# Side-chain changes in a minibinder for an McjB domain protein

The target was the microcin J25-processing protein McjB C-terminal domain-containing protein from Novosphingobium.

Target sequence: MTASLALTRLSRLIAASHSWETARTFKAWSPSEDDKALMATRAQDVLKVMAGKDVTAPMLGAAYAVHLARALDAPIMVVEGTLSVAGEVVADDHGWVMIGPWVADMALFSRAYAPDAPPRLAAHVLRAFGPNKGLFCDAWRRTARLGLGYDPRRVLTEAEVTALVGEATVALRAA

Starting binder: MKKTDEQVRDKLAFYDMTEGDIPGQRQIEYTKELFEHLLEATVNEELRAEAARKYAAFLEMVA

Predicted complex (target, then binder):
């Protein structure tokens, strides 16, 4: 699937879950250097607490989206769907954040570095990015060149994001 | 049953990062359970006082 077709489908999902205005305008957002620093710092805050815990990719995305939205005025959306590497699906229960037309994936590296990682994902991530990474963040249009496929199935409503934070609260209480 | 200071700080940090303006009913229940756990599990007096203060503020917010 081309990046253009994926963004068109994402726009329709955003219209269904949020608004036609957001669906029309999200692609125009772009981070400043200060925005990029903030996006990275807030991802590290979340990973410090949640990495290595029994939490799902959508839970990581939800926590990051809520935390980031308090400091960044941008169209921030939590997306569920599939992650593929070189055309092969490696996770059908993936979750990531769209910040305008940028992908911010809190779970890519934790999946890839896990002992039970799909071998194709682990090999690709180590070759393309190396070890010890936390956040994957890049413009949506560049993800295919990196061999990553993000196929959105649905964009979460604010109520669904809040519910995932609640589930994460339960998971983290035991830790 | 008791948690280390680092474990308690991490849980409080999670709450601080994810606190919404108007949580749903299930989120209210989960948040109450978290704070009740922290009040029971926290050994450090300063951290327990922080948890108690945040719990009181949370309860007022959702009242």
């Amino acid at each position: 699937m081309t990046a253009s077709l994926a963004l068109t489908r994402l726009s329709r999902l955003i219209a269904a879950s949020h608004s036609w205005e957001t669906a029309r305008t999200f692609k125009a957002w772009s981070p400043s250097e200060d925005d990029k620093a903030l996006m990275a710092t807030r991802a590290q805050d979340v990973l410090k607490v949640m990495a290595g815990k029994d939490v799902t990719a959508p839970m990581l995305g939800a926590a990051y989206a809520v935390h980031l939205a308090r400091a960044l005025d941008a169209p921030i959306m939590v997306v569920e769907g599939t992650l593929s590497v070189a055309g092969e699906v490696v996770a059908d229960d993936h979750g990531w954040v769209m910040i305008g037309p940028w992908v911010a994936d809190m779970a890519l590296f934790s999946r890839a570095y896990a002992p039970d990682a799909p071998p194709r994902l682990a090999a690709h991530v180590l070759r393309a990015f190396g070890p010890n990474k936390g956040l994957f963040c890049d413009a949506w249009r560049r993800t295919a060149r990196l061999g990553l496929g993000y196929d959105p199935r649905r964009v979460l409503t604010e109520a669904e994001v809040t519910a995932l934070v609640g589930e994460a609260t339960v998971a983290l209480r035991a830790a | 049953m008791k948690k280390t200071d680092e474990q308690v700080r991490d849980k409080l940090a999670f709450y601080d990062m994810t606190e919404g303006d108007i949580p749903g009913q299930r989120q209210i229940e989960y948040t109450k359970e978290l704070f009740e756990h922290l009040l029971e599990a926290t050994v450090n007096e300063e951290l327990r006082a922080e948890a108690a203060r945040k719990y009181a503020a949370f309860l007022e917010m959702v009242a």

No experiment stands behind these structures or binding outcomes; all were computed.

## Contacts along both binder helices

The first step combined K3F, F14L and H37Y. The binder's loop residue K3 had hydrogen-bonded to the backbone of target A174 and A175, F14 on helix 1 had nestled among target V49, M50, A168, T169 and L172, and H37 on helix 2 had rested against target R173. The variant was predicted to bind far less tightly than the baseline, here the starting design. It had no reliable pose, and no single change could be blamed.

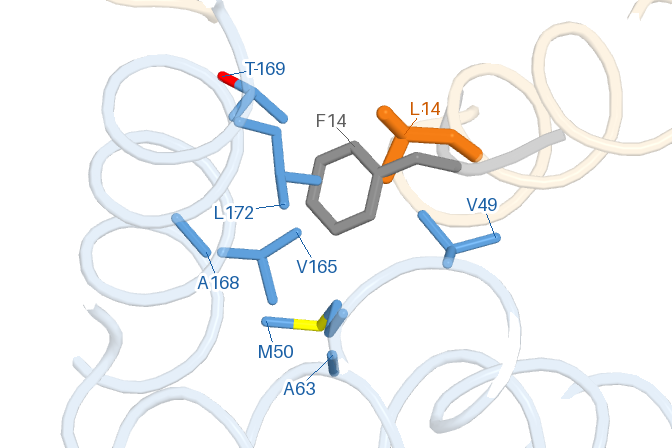
F14L, with the old side chain gray, the new one orange and target residues, including V49, M50 and L172, blue. Each close-up shows one of several predicted models, with close polar atoms joined by dashes; the text counts only contacts that most of the models share.

The next step made H37D alone, replacing the ring beside target R173. With this change, recognition of the target was expected to deteriorate sharply. No dependable pose emerged. Although aspartate can pair with arginine, its charge apparently could not substitute for histidine's flat ring.

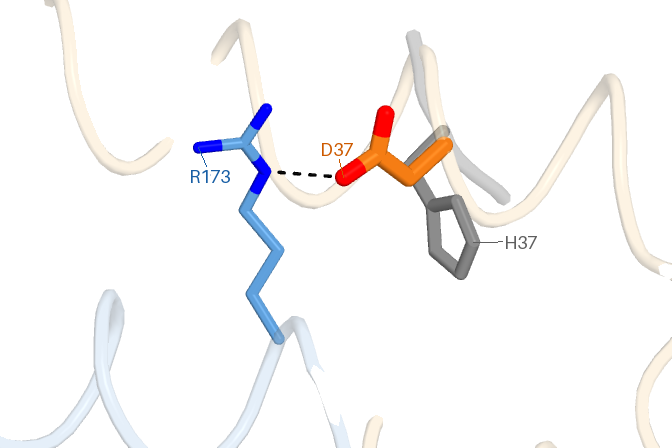
H37D beside target R173.

D10Y, M17S and Y30T came together. On binder helix 1, D10 had formed a salt bridge with target K48 and touched V49, while M17 had lain against target D45, V46, V49 and H67. Y30 on helix 2 had covered target G166, T169 and V170. Much weaker binding was predicted, with no settled placement. Lost charge pairing and lost packing may both have contributed.

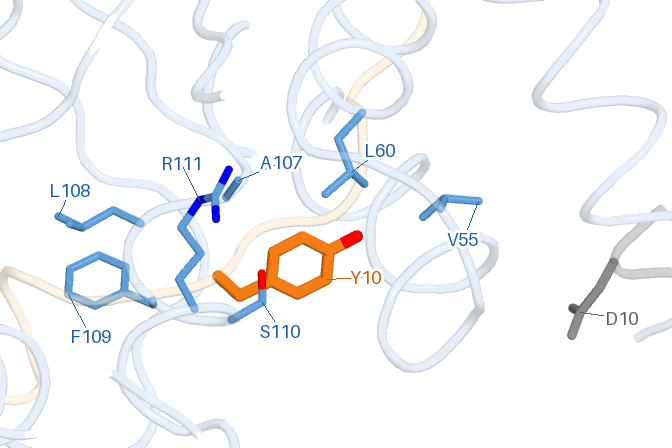
D10Y, overlaid on the baseline pose, with target residues including V55, L60 and F109.

Another step joined Q7M, where binder helix 1 had only grazed target A175, to M17H and Y30L at the packing sites just described. The computed effect on binding was strongly unfavorable. Without a trustworthy pose, the cause remained unresolved.

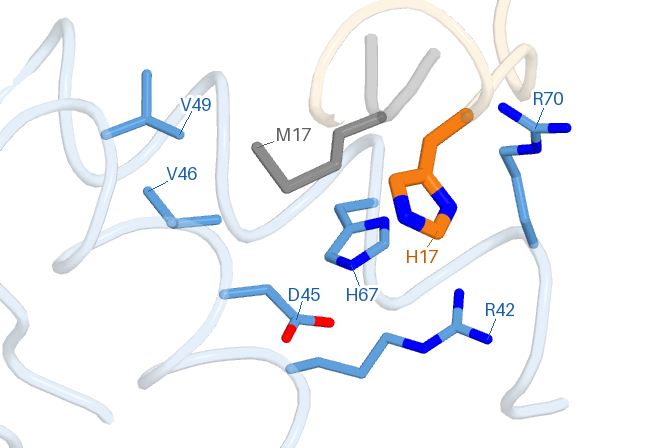
M17H, overlaid on the baseline pose, near target D45, V46, V49 and H67.

D10V alone replaced the aspartate that had met target K48 and V49. This variant was predicted to bind less tightly than the baseline. Valine kept the V49 contact but could form no salt bridge, which suggested that the charge pair was useful.

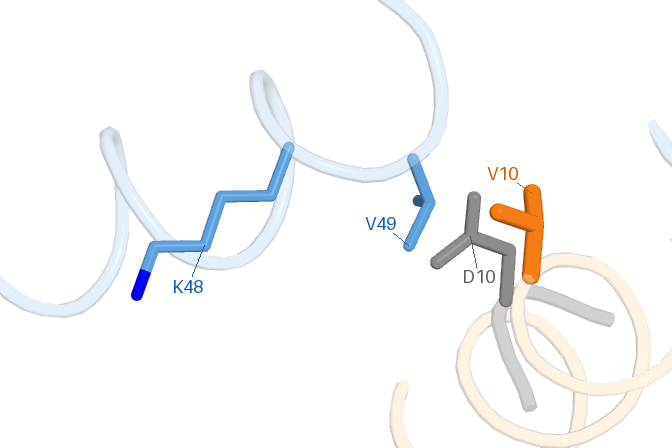
D10V with target K48 and V49.

## Around the target's C-terminal end

L34Y changed a leucine on binder helix 2 that had leaned on target T169 and R173. Recognition was expected to improve greatly, and the variant became the baseline. Tyrosine kept both contacts and also reached target L172. Meanwhile, binder K11 exchanged its packing against target R173 for hydrogen bonds to the backbone of L172 and R173. The larger ring probably covered this end of the target helix more fully and may have helped position the lysine.

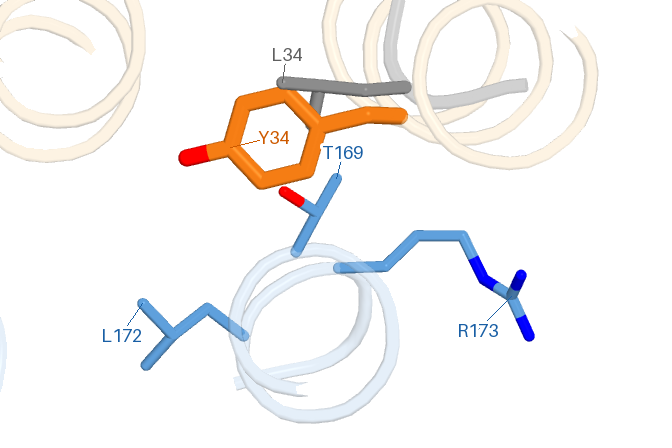
L34Y with target T169, L172 and R173.

Y34E then put a carboxylate where the ring had spanned target T169, L172 and R173. The variant showed far weaker predicted binding than the baseline and could not be placed with confidence. Despite the nearby arginine, this site seemed to need packing surface more than negative charge.

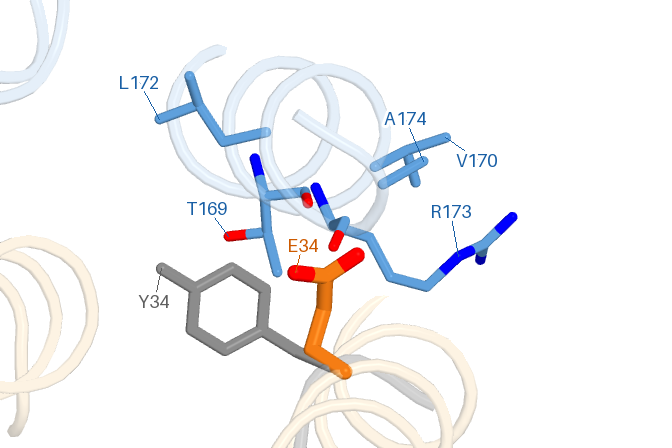
Y34E, overlaid on the baseline pose, near target T169, L172 and R173.

K3R, F14Y and H37D altered the binder's link to target A174 and A175, its ring among target V49, M50 and L172, and its contact with target R173. The modelled effect was highly unfavorable for binding, and the pose was uncertain. H37D had been damaging alone and might have sufficed, so little could be inferred about the two conservative changes.

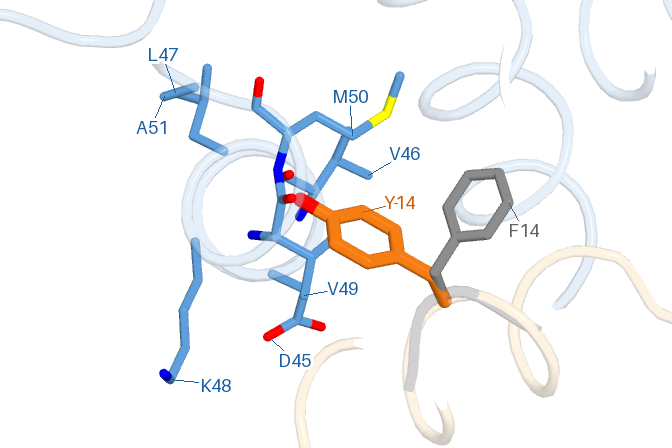
F14Y, overlaid on the baseline pose, near target K48, V49 and M50.

## The end of helix 1 and the connecting loop

M17Y replaced the methionine that had fitted against target D45, V46, V49 and H67 and, in this baseline, made a backbone hydrogen bond to target R70. The variant was expected to bind much less tightly. No convincing pose was found, perhaps because a rigid ring could not follow a space suited to a flexible chain.

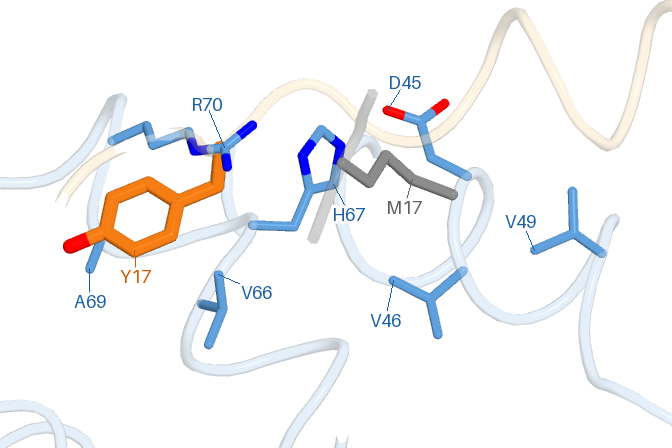
M17Y, overlaid on the baseline pose, near target V46, V49, H67 and R70.

I22K changed a binder loop residue with no persistent target contact. Recognition was predicted to improve, and I22K joined L34Y in the baseline. Lysine made no lasting contact either, so the interface did not explain the gain. A charged side chain may simply have suited the loop better.

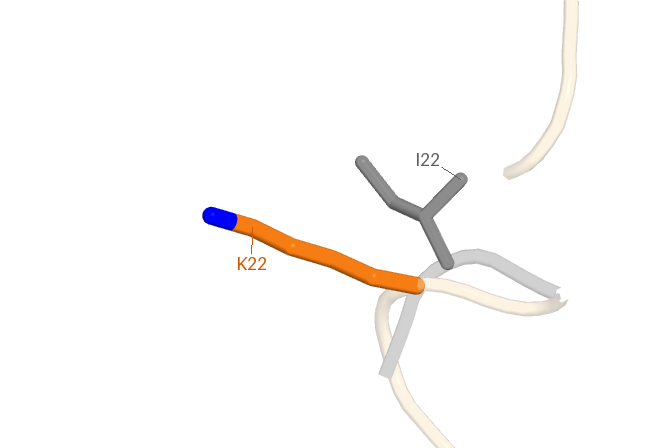
I22K, with no target residue near enough to draw.

M17H, now on its own, revisited the methionine lying against target D45, V46, V49 and H67. Binding was computed to be far weaker than the baseline's, with no reliable placement. Like tyrosine, histidine has a rigid ring with polar atoms, which again pointed to a preference for a pliable, nonpolar chain.

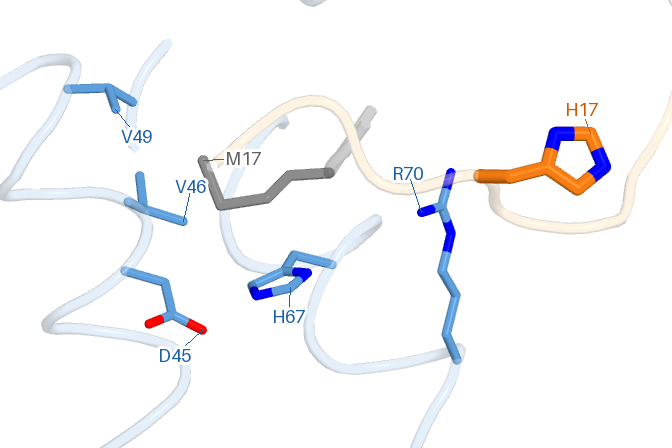
M17H, overlaid on the baseline pose, near target D45, V46, V49 and H67.

E19Y altered a binder loop residue whose backbone had hydrogen-bonded to target R70. The predicted effect on binding was roughly neutral, and the change was not kept. Tyrosine preserved that bond and added packing against R70. The side chain seemed to matter little, as would fit a contact made through the backbone.

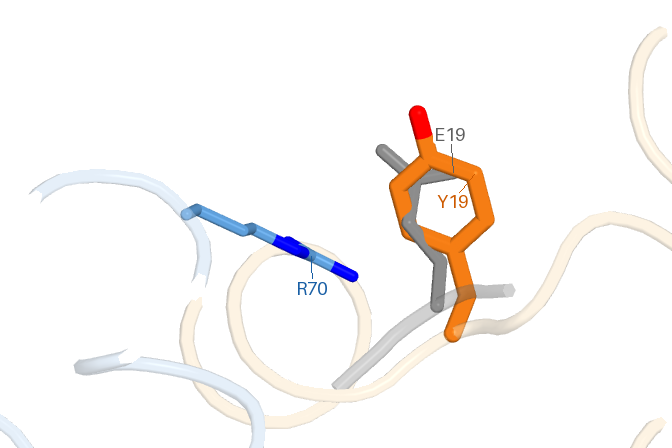
E19Y beside target R70.

## The face of helix 2

Y30A removed the binder ring that in this baseline had covered target G166 and V170. The variant was predicted to bind far less tightly. Alanine only brushed V170, and although binder Q27 gained contact with target G166, binder E6 lost a salt bridge to target K48. Removing so much bulk probably loosened the fit in this setting.

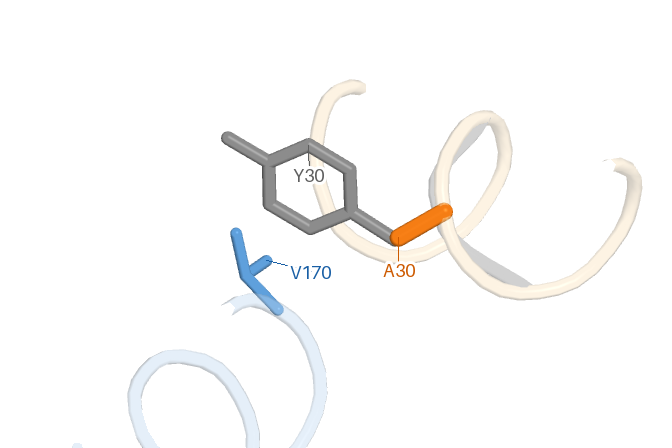
Y30A near target V170, with the old binder overlaid on the new pose.

Y34L restored leucine where tyrosine had touched target T169, L172 and R173. Recognition was expected to deteriorate markedly. Leucine held T169 and R173 but missed L172, while binder K11 lost its hydrogen bond to that residue and returned to packing against R173. This reversal supported the idea that the ring helped both directly and through the lysine.

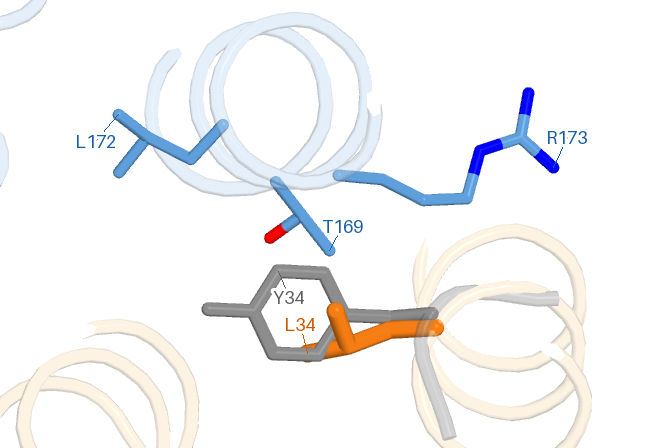
Y34L with target T169, L172 and R173.

The following step combined E19A, P23M and Y30A. In the binder loop, E19 had bonded through its backbone to target R70 and P23 had lacked a stable partner, while Y30 had covered target G166 and V170. The variant showed stronger predicted binding, and all three changes entered the baseline.

Binder A19 kept the backbone bond, M23 made no regular contact, and A30 sat against target G166 and T169. Binder R26 gained a salt bridge to target E167, and binder Q27 met target V165 and G166. Since Y30A alone had been costly, the altered loop may have let helix 2 settle differently around the small alanine, though neither loop change was tested separately.

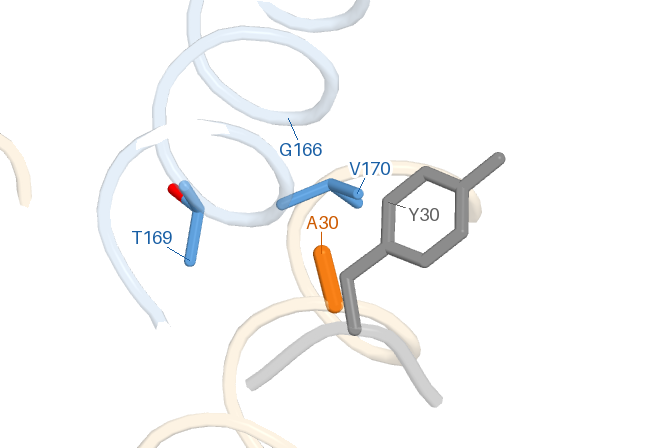
Y30A with target G166, T169 and V170.

## The binder's N-terminal region

K3M, D10W and K11M replaced three charged binder residues. K3 had bonded to the backbone of target A174 and A175, D10 had paired with target K48, and K11 had bonded to the backbone of target L172, R173 and A175. The computed effect on binding was strongly unfavorable. Binder M3 had no consistent contact, W10 lay against target K48 and V49, and M11 merely skimmed target R173. Binder T18 gained a backbone hydrogen bond to target R70, but binder E6 lost its salt bridge to target K48. Nonpolar bulk apparently could not replace this set of polar links.

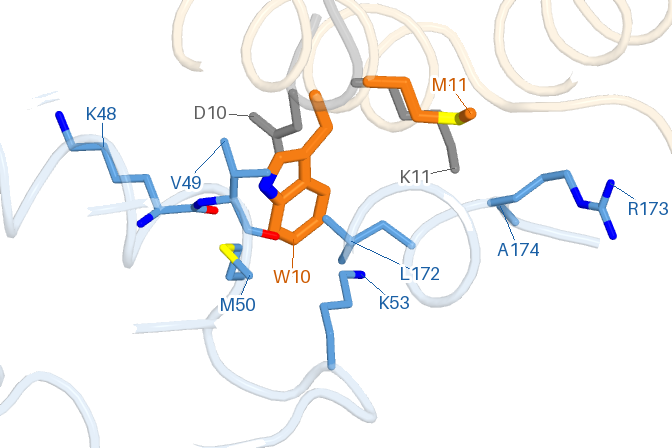
D10W and K11M with target residues including K48, V49, L172 and R173.

## The interface as a whole

The best design carried E19A, I22K, P23M, Y30A and L34Y. It ranked far above the start in predicted binding, and its interface was modelled with confidence.

Final binder: MKKTDEQVRDKLAFYDMTAGDKMGQRQIEATKEYFEHLLEATVNEELRAEAARKYAAFLEMVA

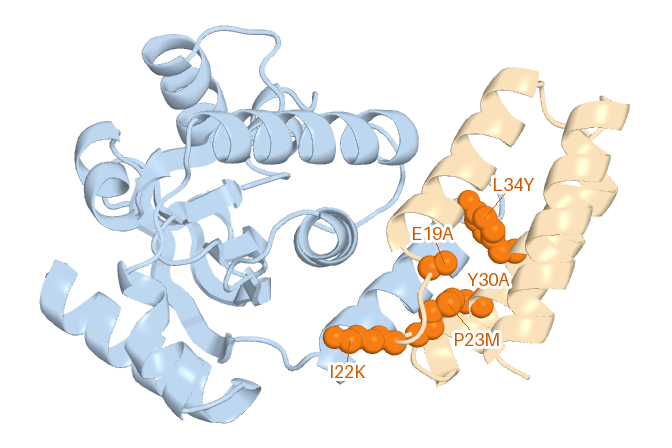
The final complex, with the target pale blue, the binder pale orange and side chains that differ from the start as orange spheres.

The predictions favored a binder with flexible, nonpolar methionine at 17, tyrosine at 34 reaching target L172, and histidine retained at 37. Binder F14 occupied a largely hydrophobic patch, though it was never changed alone. Around this core, they favored an acidic residue at 10 facing target K48 and, on evidence from combined changes only, lysines at 3 and 11 bonding to the target's terminal backbone. Lysine was preferred to isoleucine at 22, and alanine at 30 was favored only alongside the changes at 19 and 23.

They argued against rings at 17, acids at 34 or 37 despite the neighboring target R173, shrinking position 30 on its own, and trading the binder's charged contacts for hydrophobic ones.